Client: The target is a bacterial plasmid stabilisation system protein: MYLVELMPKAIKDLKNIPKPQARKIVDKIQVLENGLTGNIKKLTNFSPEYRLRIGNYRVLFEIEDHTILIYRVLHRKTAYTQR

The starting design is this nanobody: QVQLQESGGGLVQAGGSLRLSCTTSGRSRGPLAISWFRQAPGEEREFVGAIEEINGTTYYADSVKGRFTISRDNAKNTFYLQMNSLKTEDTAVYYCAAIVRIGYDPRKDVDYWGQGTQVTVSS

How does it sit on the target?

Consultant: The structures and binding effects are all model predictions, so experiments could show something different. Numbering runs sequentially along each chain, without an antibody scheme.

In CDR1, R29 forms a salt bridge with target E5 and lies against target L69, G30 pairs its backbone with target L6, and L32 touches target L6 and I11. In CDR2, E53 forms a salt bridge with target K15, and I54 meets target L14. Framework R72 puts a like charge near that same lysine. In CDR3, V100 rests on target E5, while I102 pairs its backbone with target V4 and nestles among target V4, V26, I29, Q30 and E33. This design is our first template.

Client: What does R29→L do?

Consultant: It is predicted to bind worse. Leucine cannot replace arginine's salt bridge to target E5, a likely cost, though the variant's placement is uncertain.

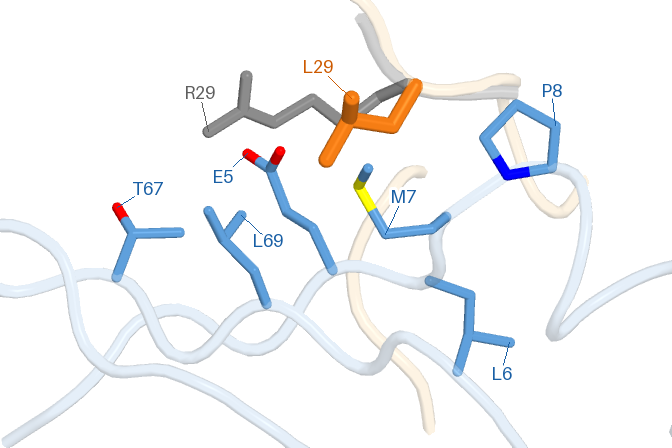
R29→L near target E5 and L69, with the old side chain gray, the new one orange and target residues blue. These views use one predicted model apiece and draw its polar contacts as dashes; the text counts only contacts that most of the models share.

Client: And I102→F?

Consultant: That is expected to be a much weaker binder. Isoleucine fits between a target strand and helix, where a phenyl ring may be too bulky. No reliable pose is available to confirm that.

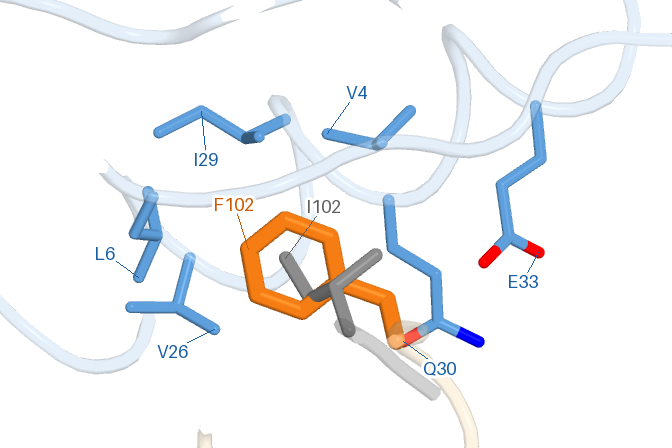
I102→F among target V4, V26, I29, Q30 and E33.

Client: What about V100→Y?

Consultant: The mutation is predicted to be deleterious. The space valine occupies beside target E5 may not accommodate tyrosine, whose contacts are unresolved.

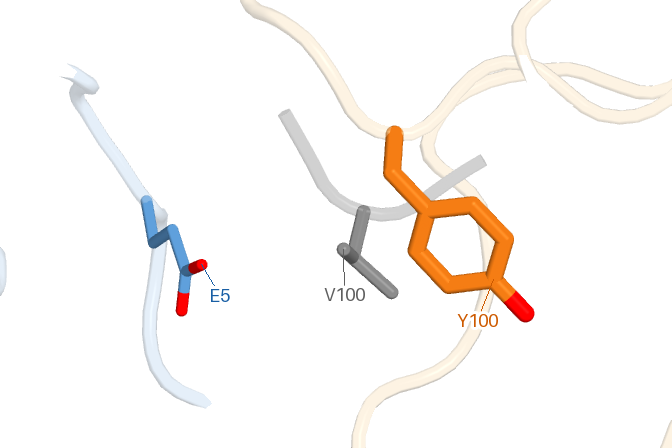
V100→Y beside target E5.

Client: How does R29→H/I54→F/G103→A fare?

Consultant: It is predicted to bind more weakly, with no dependable pose. Mostly uncharged histidine is a poor partner for target E5, but the variant also enlarges the side chain on target L14 and adds a methyl near target Q30 and E33, so the blame cannot be assigned.

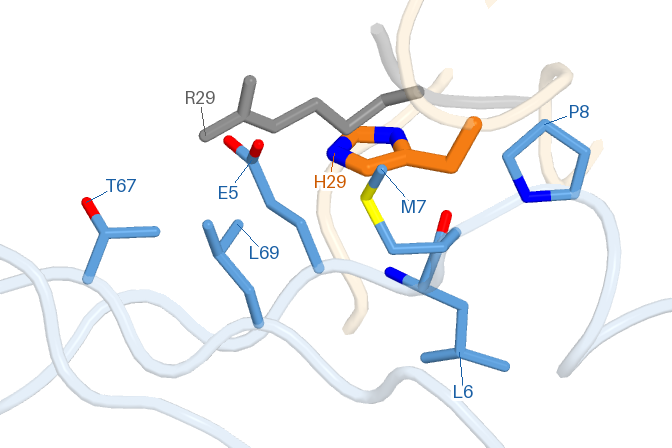
R29→H near target E5 and L69, with the variant laid onto the template's pose.

Client: And S28→T/R101→H/G103→N?

Consultant: This combination is predicted to be very harmful. The original residues only graze the target: S28 at target M7 and P8, R101 at target V4 and E5, and G103 at target Q30 and E33. Such light contacts don't explain the loss, and the new arrangement is uncertain.

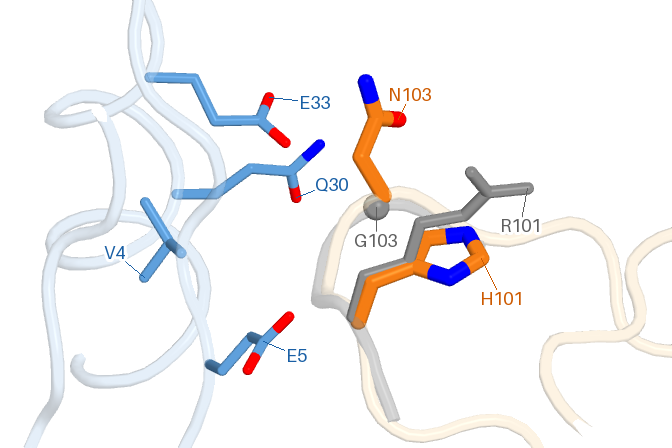
R101→H/G103→N near target V4, E5, Q30 and E33, with the variant laid onto the template's pose.

Client: What happens with G30→A?

Consultant: It is predicted to be neutral. The backbone hydrogen bond to target L6 goes, as does binder I102's contact with target E33, but alanine now leans on target P8, which may compensate. The template keeps glycine.

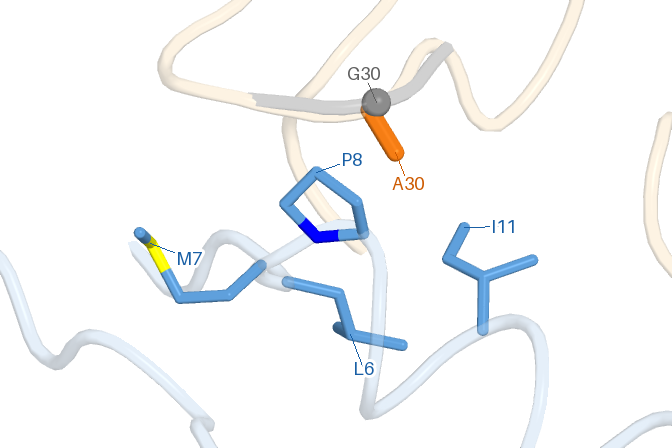
G30→A beside target L6 and P8.

Client: What of S28→R/G30→Y/P31→N?

Consultant: That variant is predicted to bind worse and cannot be placed reliably. It puts a large ring where glycine approaches target L6 and removes a proline that brushes target I11. Either could reshape CDR1, and the added arginine may matter too.

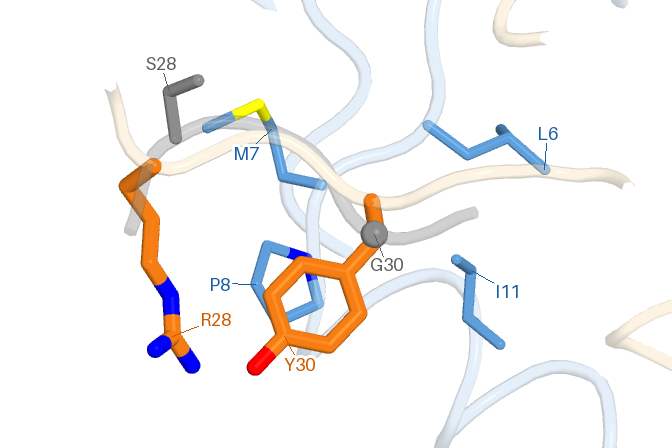
S28→R/G30→Y near target L6, M7, P8 and I11.

Client: And S28→T/I102→L/G103→N?

Consultant: It is expected to be a weaker binder. Leucine branches differently from isoleucine and may fit less well against target V4 and I29. With three mutations and an unsettled pose, that remains a guess.

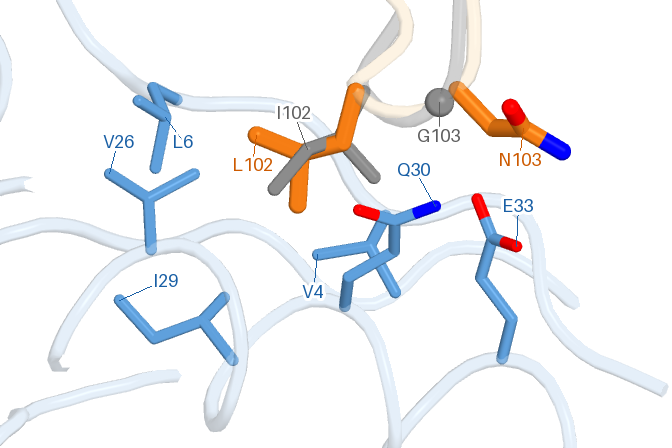
I102→L/G103→N near target V4, I29, Q30 and E33.

Client: How about G103→R?

Consultant: This is predicted to be beneficial. Glycine hardly reaches target Q30 and E33, whereas arginine lies along both and forms a salt bridge with the glutamate. Binder I102 also gains a backbone hydrogen bond to target Q30. A long, positive side chain seems to suit this polar stretch of helix, and the variant becomes the template.

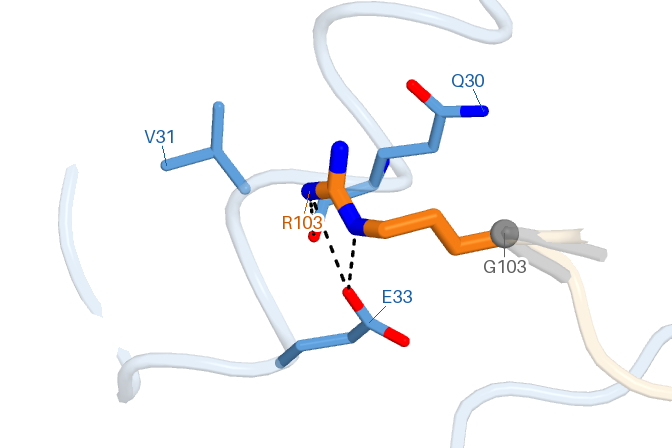
G103→R beside target Q30 and E33.

Client: From there, what does G30→I/P31→L/N55→D do?

Consultant: It is predicted to bind far more weakly, and its pose is unclear. Branched isoleucine may disturb the backbone pairing with target L6. In CDR2, N55 touches target K19 and makes a backbone hydrogen bond to it, so the damage could arise in either loop.

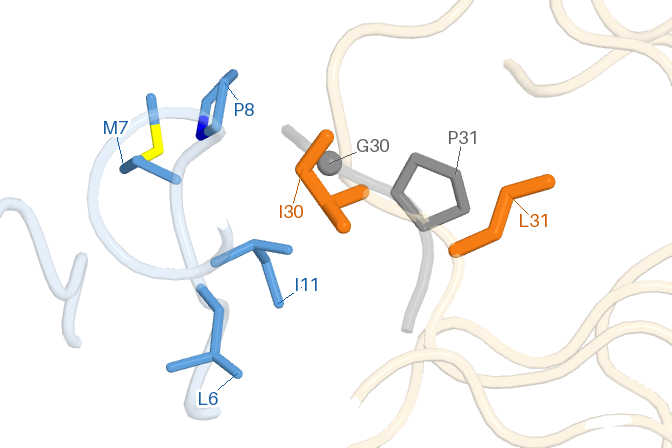
G30→I/P31→L near target L6, P8 and I11.

Client: And L32→A/N55→F/R103→N?

Consultant: That is expected to be a much stronger binder, and it becomes the template. F55 trades asparagine's contacts with target K19 for a place against target A22, R23 and V26. N103 replaces the salt bridge with hydrogen bonds to target E33 and the backbone of target Q30. A32 loses target I11, while binder I102 gains target L6 and loses target E33. Covering the helix with an aromatic ring plausibly drives the gain, but no variant isolates it.

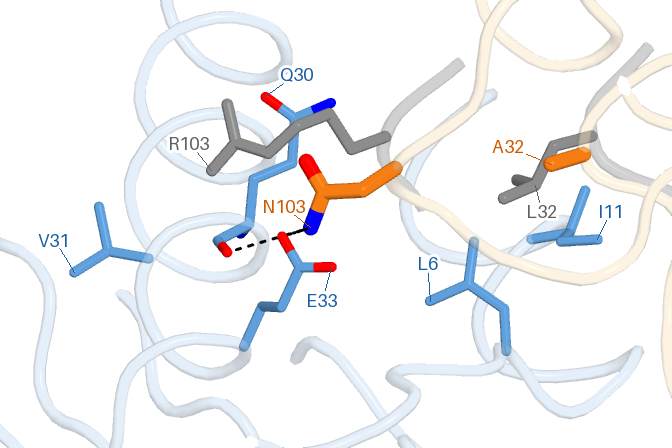
L32→A/R103→N with target L6, I11, Q30 and E33.

Client: What does E53→L do?

Consultant: It is predicted to be harmful. Glutamate's salt bridge with target K15 gives way to a glancing contact, suggesting that the negative charge is what counts here.

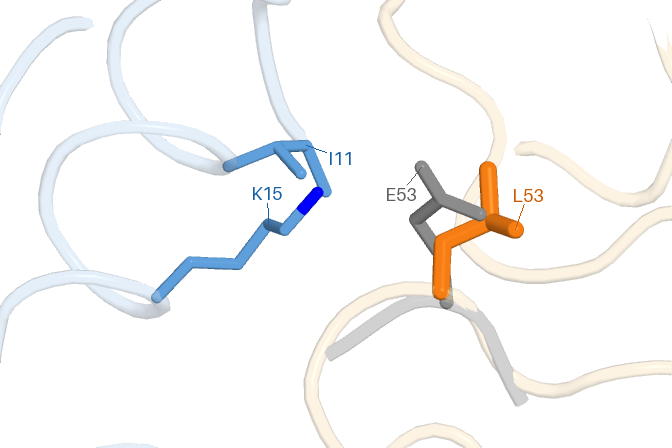
E53→L near target I11 and K15.

Client: And N103→R?

Consultant: The swap is predicted to be neutral. Both residues lie against target Q30 and E33, and arginine's salt bridge seems worth about as much as asparagine's hydrogen bonds. The template is unchanged.

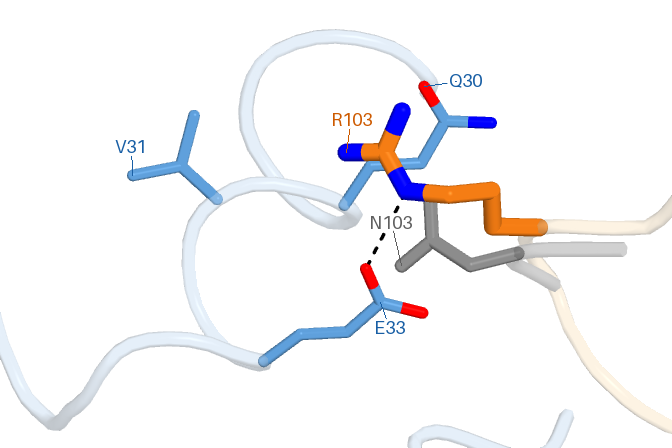
N103→R beside target Q30, V31 and E33.

Client: What about A32→L/T57→N/N103→R?

Consultant: This variant is predicted to bind more tightly and becomes the template. L32 regains target I11, R103 pairs with target E33, and CDR2 position 57 has no lasting contact before or after. Binder I102 recovers target E33 but loses target L6 and V26, and binder R101 slips off target L3. Since N103→R alone changes little, the restored hydrophobic contact is a reasonable explanation, though T57→N could act indirectly.

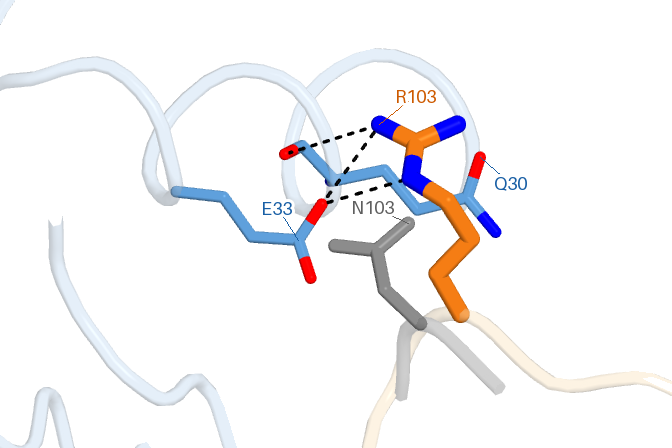
N103→R beside target Q30 and E33.

Client: And R103→N on this template?

Consultant: It is predicted to be harmless, with no gain either. Hydrogen bonds to target Q30 and E33 replace the salt bridge. Binder L32 picks up target L6, while binder I102 gains target V26 and loses its hydrogen bond to target Q30. Arginine stays.

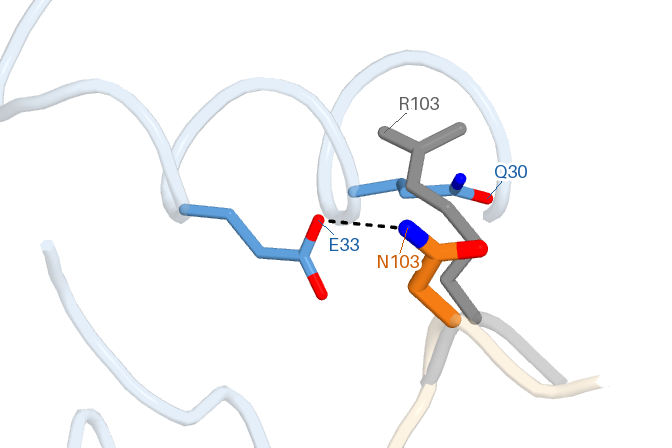
R103→N beside target Q30 and E33.

Client: How does R27→S/R29→W/F55→R fare?

Consultant: It is predicted to bind far worse, with no trustworthy pose. Binder R27 only skims target P8, so the other two mutations are likelier causes. Tryptophan cannot form the salt bridge with target E5, and arginine at 55 would bring positive charge toward target R23.

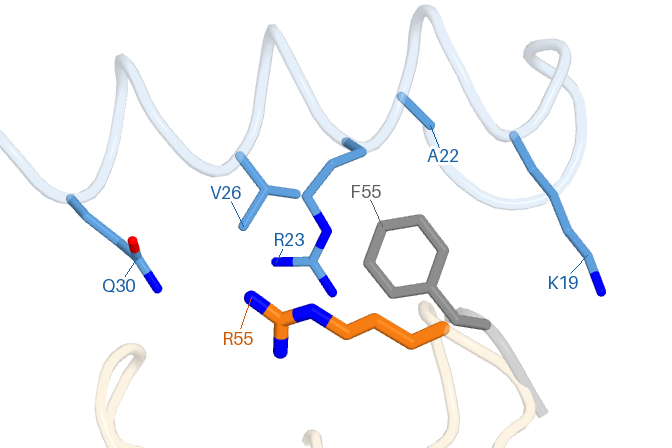
F55→R near target A22, R23 and V26, with the variant laid onto the template's pose.

Client: What about R101→Q?

Consultant: That is predicted to be neutral and is not carried forward. Arginine just brushes target V4, and glutamine is similarly loose against target L3, V4 and E5, although binder I102 regains target V26.

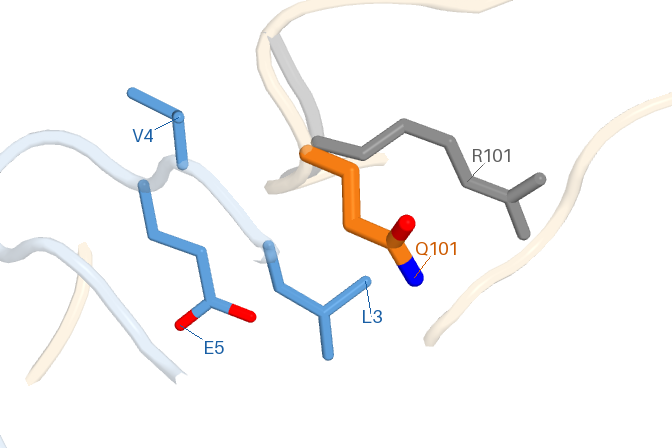
R101→Q near target L3, V4 and E5.

Client: And P31→W/F55→E/R103→H?

Consultant: Together they are predicted to be strongly deleterious. E55 keeps the backbone hydrogen bond to target K19 and gains a salt bridge with target R23, but gives up the ring's packing on the helix. H103 hydrogen-bonds to target E33 in place of the salt bridge, and W31, like proline, scarcely meets target I11. Binder I102 adds target L6 and V26. Losing the ring may outweigh these gains, though its effect is not separated.

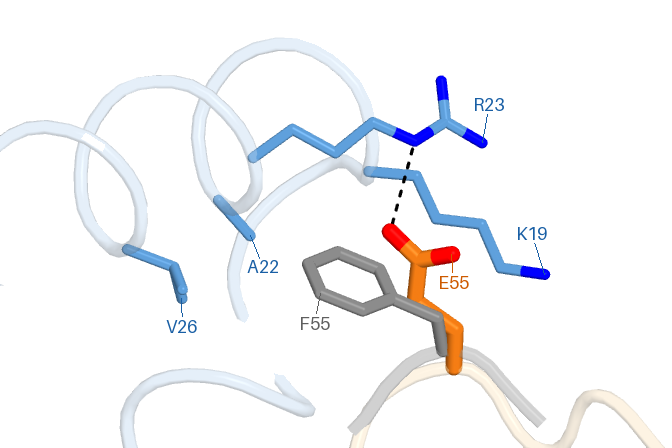
F55→E beside target K19, A22, R23 and V26.

Client: What does R29→N/G30→F/F55→E do?

Consultant: It is expected to be a much weaker binder. N29 loses target E5 and L69, F30 trades the backbone bond to target L6 for contact with target P8, I11 and K12, and E55 holds only a salt bridge to target R23. Binder R27 now reaches target M7 and E64, suggesting that CDR1 shifts. The new contacts apparently cannot make up for the lost ones.

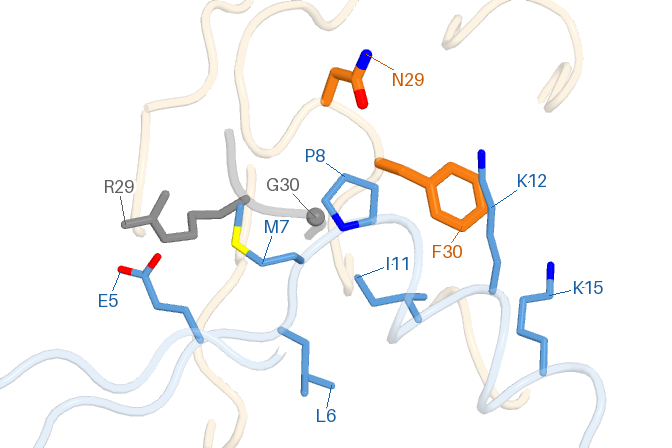
R29→N/G30→F near target E5, L6, P8, I11 and K12.

Client: Which design comes out best overall?

Consultant: The one carrying N55→F/T57→N/G103→R relative to the start. It is predicted to bind far better than the starting design, with a confidently modelled interface. Its sequence is: QVQLQESGGGLVQAGGSLRLSCTTSGRSRGPLAISWFRQAPGEEREFVGAIEEIFGNTYYADSVKGRFTISRDNAKNTFYLQMNSLKTEDTAVYYCAAIVRIRYDPRKDVDYWGQGTQVTVSS

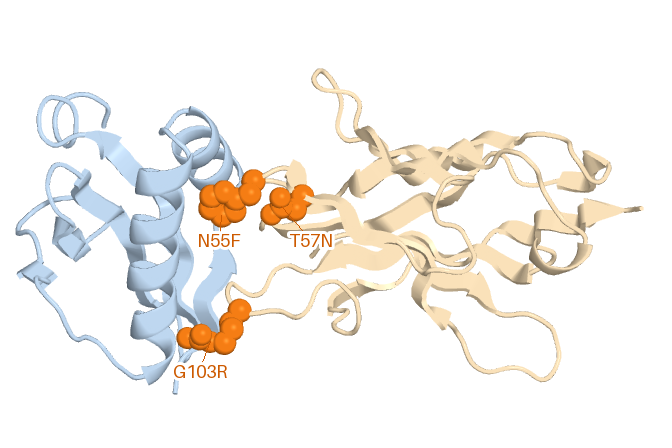
The whole final complex, with the target pale blue, the binder pale orange and side chains that differ from the start as orange spheres.

Client: So what does this target want from a binder?

Consultant: The predictions favor hydrophobic contacts flanked by complementary charges. On the binder, that means isoleucine at 102 between the target's strand and helix, a compact valine at 100, and probably phenylalanine at 55 on target A22, R23 and V26 and leucine at 32 on target I11. They favor arginine at 29 for target E5, glutamate at 53 for target K15, and either arginine or asparagine at 103 for target Q30 and E33. Binder position 30 accepts glycine or alanine, and 101 tolerates glutamine.

They disfavor removing the charge at binder 29 or 53 and putting aromatic rings at 100 or 102. Bulky residues at 30 and charged ones at 55 also look unfavorable, though that evidence comes only from combined mutations.